Replacements in a minibinder against a META domain-containing protein

The target is a META domain-containing protein from Pseudodesulfovibrio sp.

Target sequence: MPRFRSLYWLPAFLMILALAAGCGSKAPVEVNPEAVKKELAGKKWFCKEMFRRDVRGDAPLTLEFKEDGTVSGSGGCNAFTGTYALEGDGLRFAPLAATKKSCGPAADEQEFTYLSFLARVTKAKVEGDELDLFIEGQLGSMHFTASEGGGFSLW

Starting binder sequence: GEEYRGFYDDPEDLEEFYNMMKEMLQEIKEAVAANPSPATIAFYEYFKDRFPEFEERYLAVKAA

Folding the sequences together gives this model.
């Protein structure tokens, strides 16, 4: 078959795709990765809940993003570092390097759970001082706030 | 600051989490074998070193 016969389909196909893309695909830019990165960065996030289970214990679970694509925090026992990637509202953590202390069974299991969920995160939603991280196919979220609860207890 | 229960309070949730961890550990193991890097090795070692203790506790809860 000559390639020119295939080209008759290409023009019609391209015209249809261009019209569809032009007419309805120009939604507002609510998923600008640089804007999301800026809202995430410069704050220390404190995990309050993991998929409807309260975070407990004496040491907070934390997460800090930097605009350079690095991430760090604490699992309550160990500190960790790594990198993250944003694409739209999609969020992925590269493998996180953690220190190797043990802080007792309860703390170690909560940390294990926390780092395990971070490794599976697929999506983020940030609104002001609230951050939710989601795993594909799992109901609920990892819920963070931008403060542990200040000394004033005003908010 | 009382006793942490986490996913051990509901046997179905605990089992789902256990299966997720087994799958994740296997995936990481395969990723390290295919393309080793300091980051993938450190991540694998963190979970590999802790998984036996987690598995032991899971099996103890299931047996109770």
């Amino acid at each position: 078959m000559p390639r020119f016969r295939s080209l008759y389909w290409l023009p019609a196909f391209l015209m249809i795709l261009a019209l569809a893309a032009g007419c309805g695909s120009k939604a507002p830019v609510e998923v600008n990765p640089e804007a999301v990165k800026k809202e995430l960065a410069g704050k220390k996030w404190f995990c309050k809940e993991m998929f409807r289970r309260d975070v407990r214990g004496d040491a907070p679970l934390t997460l800090e993003f930097k605009e350079d694509g690095t991430v760090s925090g604490s699992g309550g026992c160990n500190a960790f570092t790594g990198t993250y990637a944003l694409e739209g509202d999609g969020l992925r953590f590269a493998p996180l390097a953690a220190t190797k202390k043990s802080c007792g069974p309860a703390a170690d299991e909560q940390e294990f759970t926390y780092l395990s969920f971070l490794a599976r995160v697929t999506k983020a939603k940030v609104e002001g001082d609230e951050l939710d991280l989601f795993i594909e196919g799992q109901l609920g979220s990892m819920h963070f706030t931008a403060s542990e609860g200040g000394g004033f207890s005003l908010w | 600051g009382e006793e942490y229960r986490g996913f051990y309070d509901d046997p179905e949730d605990l089992e789902e989490f256990y299966n997720m961890m087994k799958e994740m550990l296997q995936e990481i193991k395969e990723a390290v074998a295919a393309n080793p890097s300091p980051a993938t090795i450190a991540f694998y070692e963190y979970f590999k070193d802790r998984f036996p203790e987690f598995e032991e506790r899971y099996l103890a809860v299931k047996a109770a």

Nothing here is measured in a lab: the structures are computed, and each outcome rests on how a prediction model scores the interface.

Round 1. With the starting binder as the baseline, what does R5E do in its opening loop?

Prediction: The variant comes out ahead and becomes the baseline. Neither side chain holds a steady contact with the target, so the charge reversal probably acts indirectly. The backbone of binder G6 gains a hydrogen bond to target R53, and binder E27 gains a salt bridge with target R120, while binder Y4 and F7 give up some packing.

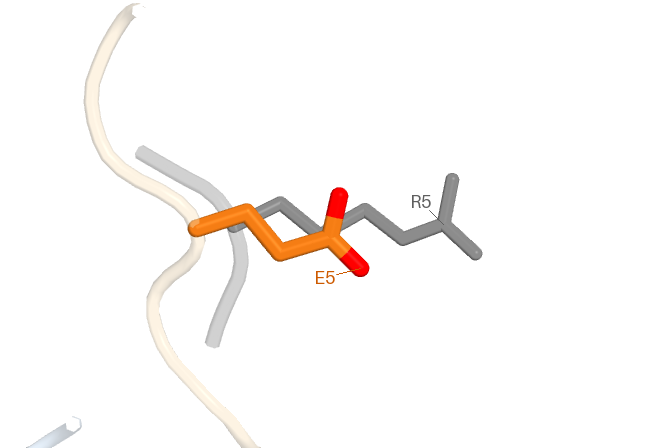
R5E is shown with the old side chain gray and the new one orange; target residues, blue in these close-ups, are too distant to appear here. The close-ups each come from a single predicted structure, whose polar contacts are dashed; the text goes by what most predictions agree on, which may be fewer bonds.

Round 2. How does the binder fare with Y8F in the loop and V32A in helix 1?

Prediction: It is superior by the score, and both replacements are kept. Binder Y8 lay against target E109, whereas F8 packs against target R53 and T113. Without its hydroxyl, the ring may better suit the nonpolar parts of those side chains. The backbone bond from binder G6 moves from target R53 to R56. Position 32 has no steady target contact, though its contribution cannot be separated.

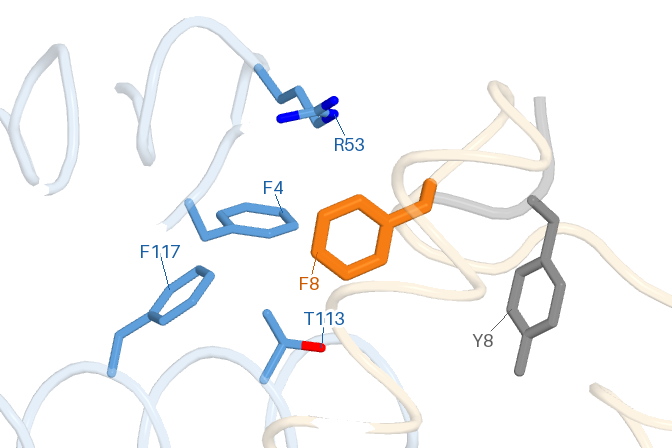
Y8F is shown with target F4, R53, T113 and F117, the old binder laid onto the new pose.

Round 3. What follows from combining F8M, E27M, A42S and R50K?

Prediction: The design falls far behind, and the baseline stands. The pose shifts, and binder M8 rests on target E109 instead of R53 and T113. Binder K50 preserves the arginine's contacts with target K101 and F112 and adds a salt bridge to D108, while positions 27 and 42 touch what they did before. Losing the ring at position 8 is one plausible cause.

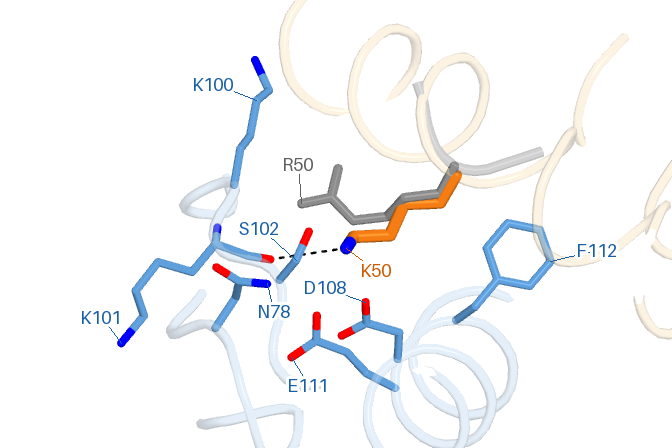
R50K is shown with target N78, K100, K101, S102, D108, E111 and F112.

Round 4. What happens with F17A in helix 1 and R50T in helix 2?

Prediction: The variant is predicted to bind far more weakly and is dropped. Binder F17 covered target F112, T113, S116 and F117, a surface well suited to a broad ring. In the shifted pose, A17 meets only target F51. Binder T50 still touches target F112 but lacks the arginine's hydrogen bond to the K101 backbone. Either shortening could be responsible.

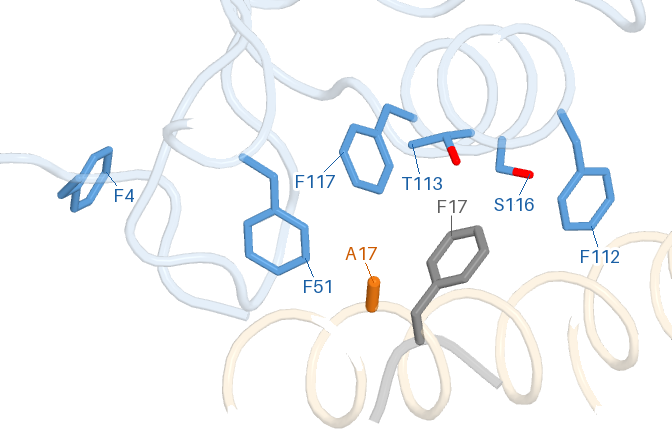
F17A is shown with target F4, F51, F112, T113, S116 and F117.

Round 5. What does F8M do by itself?

Prediction: It is inferior by the score, so F8 stays. The phenylalanine packs against target R53 and T113, while methionine only grazes R53, E109 and F117. A flat ring appears to fit here better than a flexible chain. The loss is smaller than in round 3, suggesting that the other replacements there added to it.

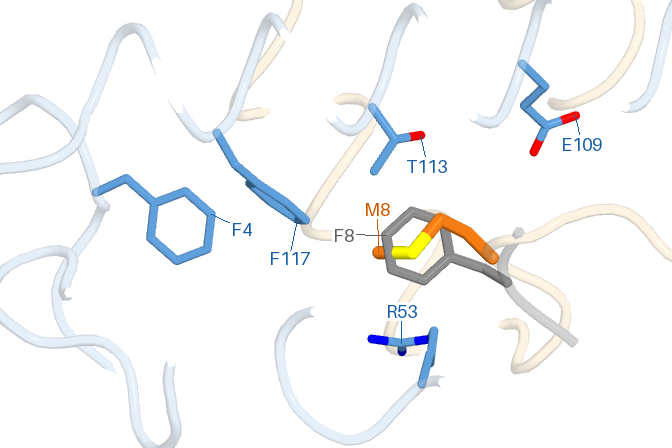
F8M is shown with target F4, R53, E109, T113 and F117.

Round 6. Does removing the loop charge with E5Q matter?

Prediction: The designs come out about level, and E5 is retained. The backbone of binder E5 hydrogen-bonds to target R56, while Q5 has no steady contact. Neither that bond nor the negative charge seems essential, so the gain in round 1 may owe more to removing arginine.

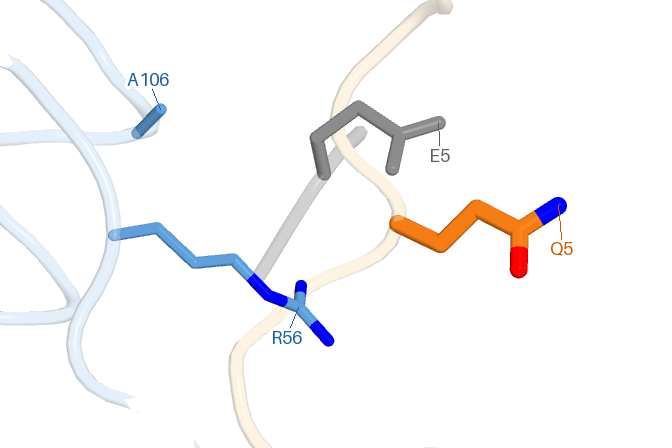
E5Q is shown with target R56 and A106.

Round 7. What is the effect of F7L together with F17L?

Prediction: The pair comes out far behind and is discarded. Binder L7 keeps target M50 and R53 but loses the packing on T113 and the backbone hydrogen bond to E109. Binder L17 retains only target F117 from the patch that F17 covered. Leucine is also hydrophobic, so ring size and shape probably matter at one or both sites.

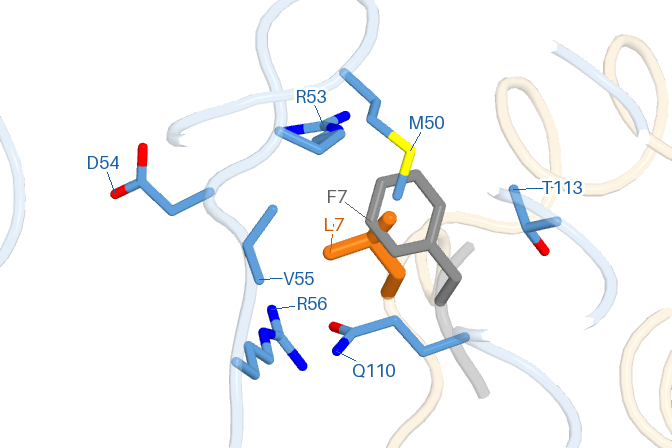
F7L is shown with target M50, R53, D54, V55, R56, Q110 and T113.

Round 8. How do D13G, L14V, E27D and F47Y perform together?

Prediction: They are far inferior by the score, leaving the baseline unchanged. The model cannot place this binder reliably, so its new contacts are unknown. Glycine removes binder D13's salt bridge to target R53 and may loosen helix 1. Tyrosine adds a hydroxyl where binder F47 packs against target F112, L115 and S116. Both are plausible costs, but neither is isolated.

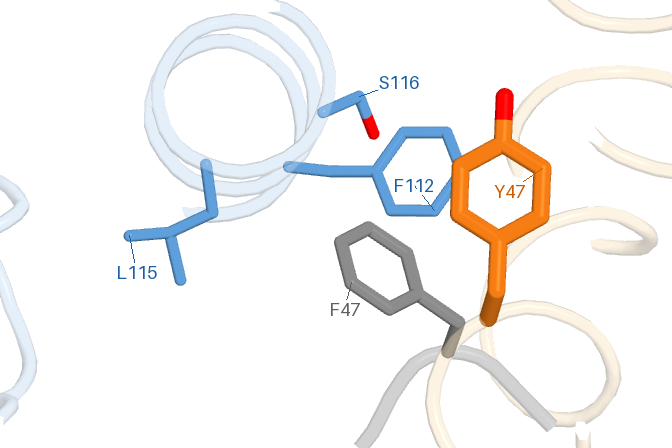
F47Y is shown with target F112, L115 and S116.

Round 9. What comes of F51D in the binder's helix 2?

Prediction: Binding is predicted to be much weaker, and F51 remains. Both side chains merely brush target F112, and new contacts form elsewhere, so the contacts do not explain the loss. The ring may support the binder's own core, where a charged aspartate would be costly.

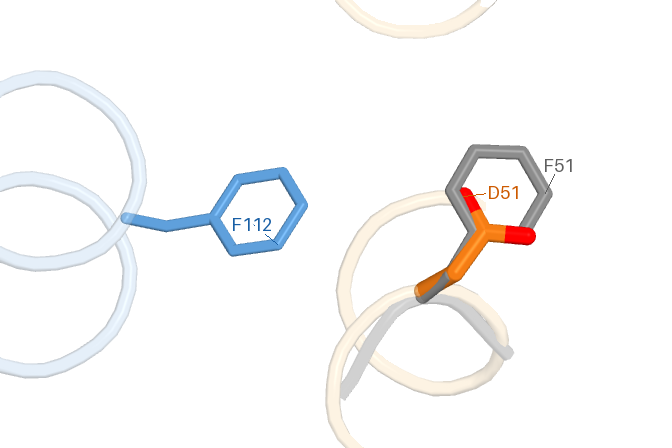
F51D is shown with target F112.

Round 10. What does E27F change in helix 1?

Prediction: The score is about the same, and the baseline keeps E27. That glutamate only skims target R120, and phenylalanine finds no steady partner. Position 27 appears peripheral, with little target surface for a ring to cover.

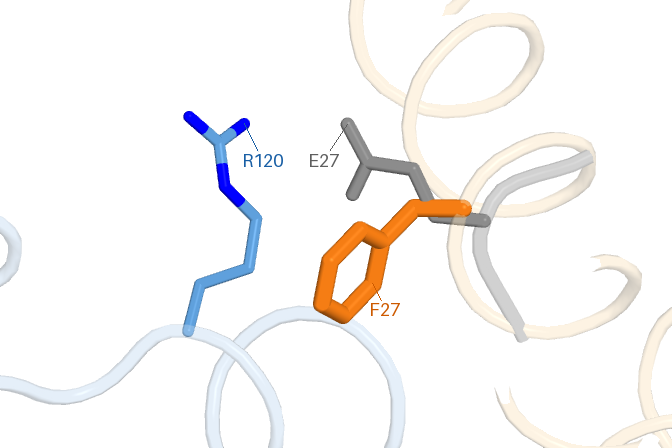
E27F is shown with target R120.

Round 11. How do the helix 1 replacements M21A and M24Q fare?

Prediction: The variant is predicted to bind more tightly and takes over as the baseline. Binder Q24 preserves the methionine's packing on target S116 and R120 and adds hydrogen bonds to the side chain and backbone of S116. Binder A21 gives up S116 but keeps F112, and binder M20 gains target F117. An amide suits the polar serine, and alanine may make room, but the credit cannot be divided.

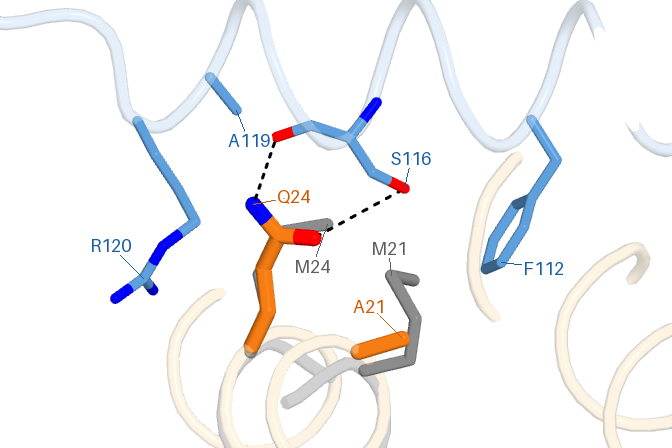
M24Q and M21A are shown with target F112, S116, A119 and R120.

Round 12. What results from D13E with R57Q?

Prediction: This design comes out behind and is set aside. Binder E13 forms a salt bridge with target R53, where D13 in the current baseline only grazes target R3. Binder Q57, however, loses the arginine's salt bridge to target E109 and hardly reaches E109 or P105. The lost charge pair is the likelier cause, though it is not tested alone.

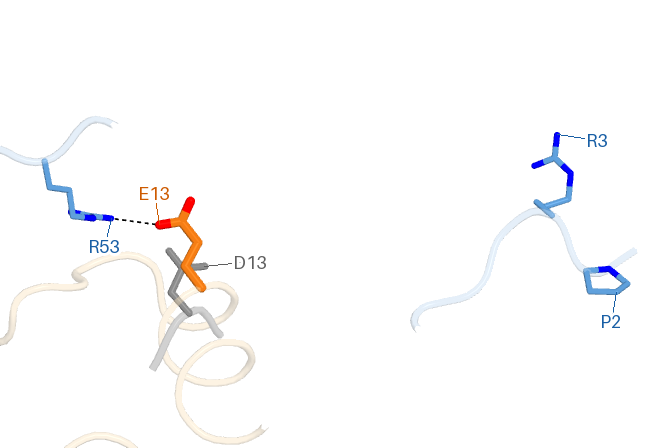
D13E is shown with target P2, R3 and R53.

Round 13. What about Y4E paired with F17M?

Prediction: The result is far inferior by the score, and neither is adopted. Binder E4 loses the tyrosine's packing on target P105. Binder M17 keeps target F112, T113 and F117 but lets go of S116. Alanine, leucine and methionine at position 17 all accompany large losses, which suggests a need for the ring, although each comes with another replacement.

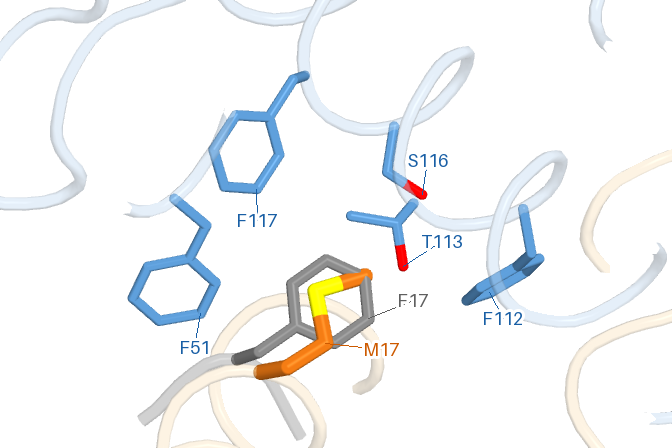
F17M is shown with target F51, F112, T113, S116 and F117.

Round 14. How does the binder respond to T40A, A42N, F54L and A64Q?

Prediction: It comes out ahead, and all four enter the baseline. Binder N42 keeps the contact with target A97 and adds a hydrogen bond to the A98 backbone, a natural partner for an amide. Binder A40 still sits on target P95, L54 keeps F112 but leaves E109, and Q64 has no steady contact. Binder D9 also gains a salt bridge with target R56. The new polar contacts may explain the improvement, but no replacement is isolated.

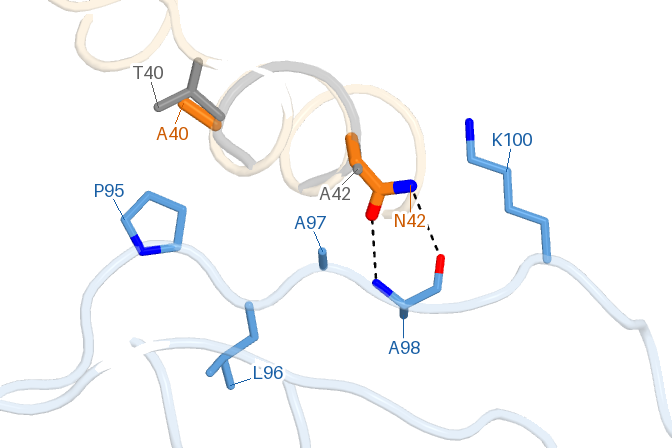
A42N and T40A are shown with target P95, L96, A97, A98 and K100.

Round 15. What do Q26P and R57Y do together?

Prediction: The variant lands far behind and is not kept. No reliable pose emerges. Binder Q26 has no steady target contact, but proline could disrupt helix 1. Tyrosine at position 57 cannot reproduce the arginine's salt bridge with target E109, so either the fold or the interface may suffer.

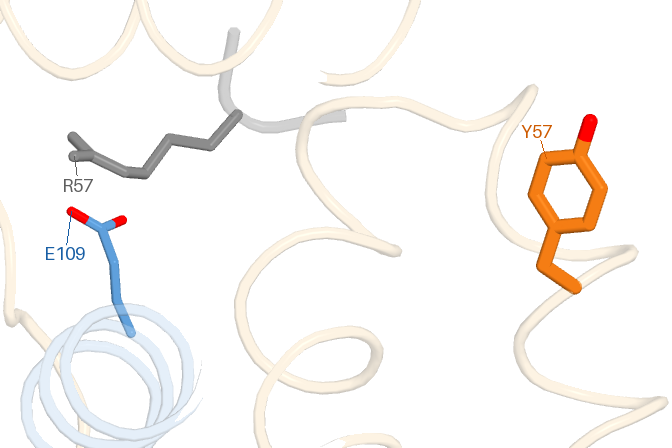
R57Y is shown with target E109, the variant laid onto the earlier design's pose.

Round 16. What is the effect of D9Q and A40Q?

Prediction: The variant roughly ties with the baseline, which stays. Binder Q9 trades the salt bridge with target R56 for a glancing contact, and Q40 packs on target P95 as alanine did. Unless the effects cancel, that bridge is dispensable and position 40 tolerates different sizes.

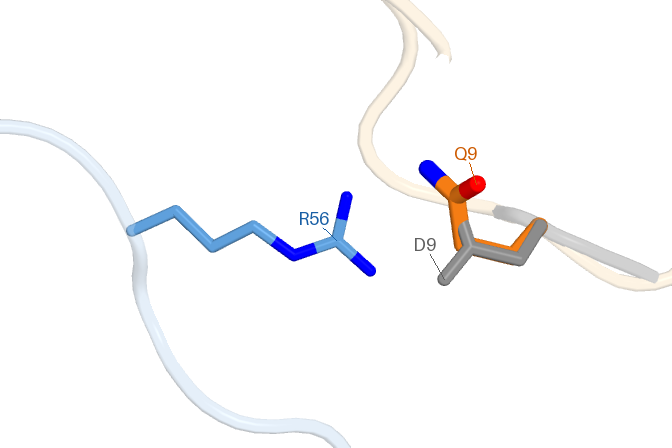
D9Q is shown with target R56.

Round 17. How do F8N, D13Q, E45D and F51E fare as a set?

Prediction: They are predicted to bind far more weakly, and the baseline holds. Binder N8 replaces ring packing with hydrogen bonds to target R53, E109 and T113, while Q13 exchanges a salt bridge with R53 for a hydrogen bond. Binder D45 keeps its bridge to target K100, and E51 only brushes F112. Rounds 5 and 9 point to the lost rings as likely causes, for which the new hydrogen bonds do not compensate.

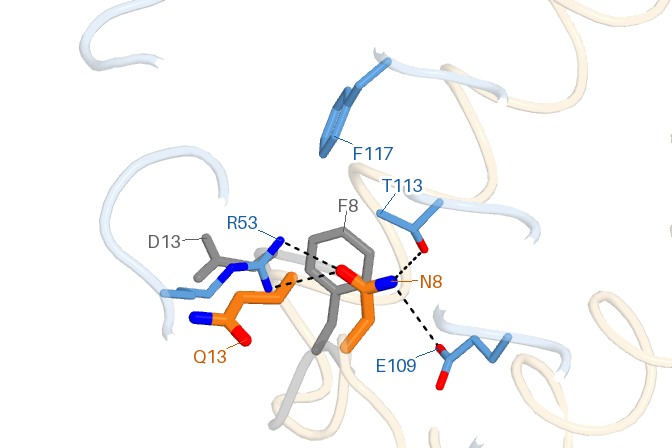
F8N and D13Q are shown with target R53, E109, T113 and F117.

Round 18. What follows from G6Y, R50Y, P52A and E56K?

Prediction: The score changes little, and the set is not carried forward. Binder Y6 loses the backbone bond to target R56 but packs on P105, A106 and E109. Binder Y50 gives up salt bridges with target D108 and E111, yet retains the K101 backbone bond and F112 packing and adds a hydrogen bond to N78. Positions 52 and 56 have no steady target contact. Gains may offset losses, and position 50 apparently need not be charged.

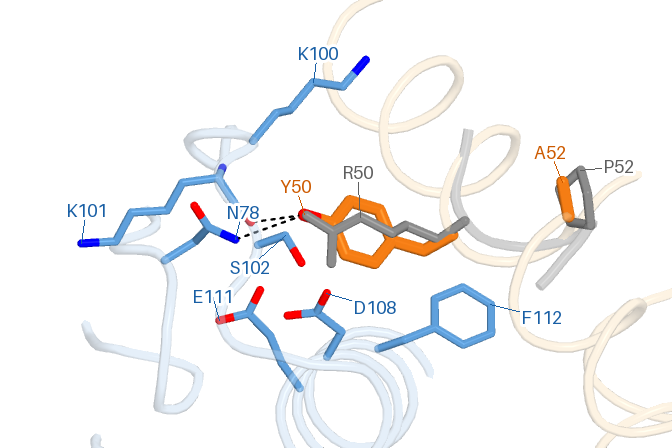
R50Y and P52A are shown with target N78, K100, K101, S102, D108, E111 and F112.

Round 19. What happens with F7Y, D13A, E27G and Y46P?

Prediction: The design is far inferior by the score and is dropped. Its placement is too uncertain to read contacts from. Proline may distort helix 2 and removes binder Y46, which hydrogen-bonds to target E111 and packs against F112 and L115. Alanine removes binder D13's bridge to target R53, and glycine may weaken helix 1. The effect of the added hydroxyl at position 7 cannot be separated.

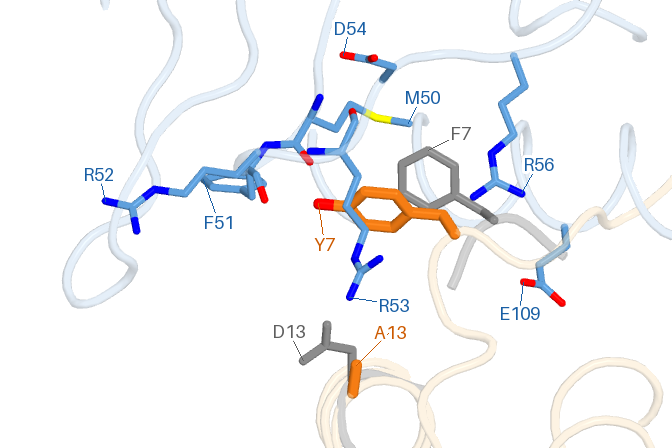
F7Y and D13A are shown with target M50, F51, R52, R53, D54, R56 and E109, the variant laid onto the earlier design's pose.

The best design overall is the baseline from round 14, carrying R5E, Y8F, M21A, M24Q, V32A, T40A, A42N, F54L and A64Q. It comes out far ahead of the start in the prediction, with a confidently modelled interface.

Final binder sequence: GEEYEGFFDDPEDLEEFYNMAKEQLQEIKEAAAANPSPAAINFYEYFKDRFPELEERYLAVKAQ

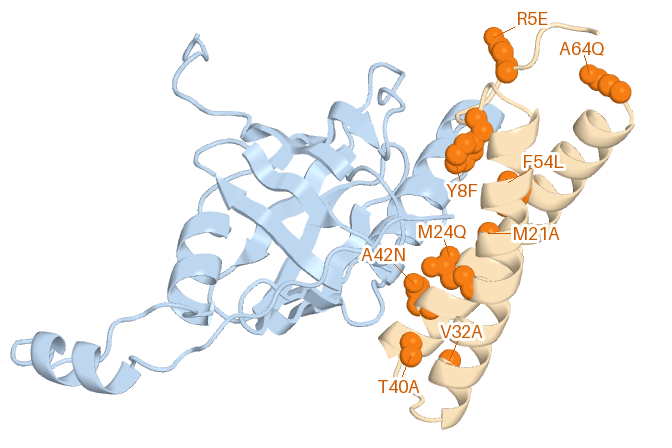
The whole final complex is shown with the target pale blue, the binder pale orange and side chains that differ from the start as orange spheres.

The predictions favor a binder that covers the target helix around F112, T113, L115, S116 and F117 with aromatic side chains. Binder F17, Y46 and F47 do this, with F43 extending the cover to target P95 and L96, and the loop rings F7 and F8 lying against target R53 and T113. Single replacements support phenylalanine at binder positions 8 and 51, although the latter scarcely touches the target. Evidence for the other rings comes from grouped replacements or contacts alone.

Around this core, the favored design has amides at binder positions 24 and 42, bonding to target S116 and the A98 backbone. It pairs binder R57 with target E109, binder D13 with target R53 and binder E45 with target K100. Position 50 holds a long side chain that reaches the target K101 backbone, with arginine and tyrosine both appearing acceptable. Positions 9, 27 and 40 look tolerant, and position 5 takes glutamate or glutamine. The predictions argue against replacing the rings at 7, 8 and 17 with smaller or flexible side chains, putting an acid at 51, removing the positive charge at 57, or introducing proline or glycine within the helices.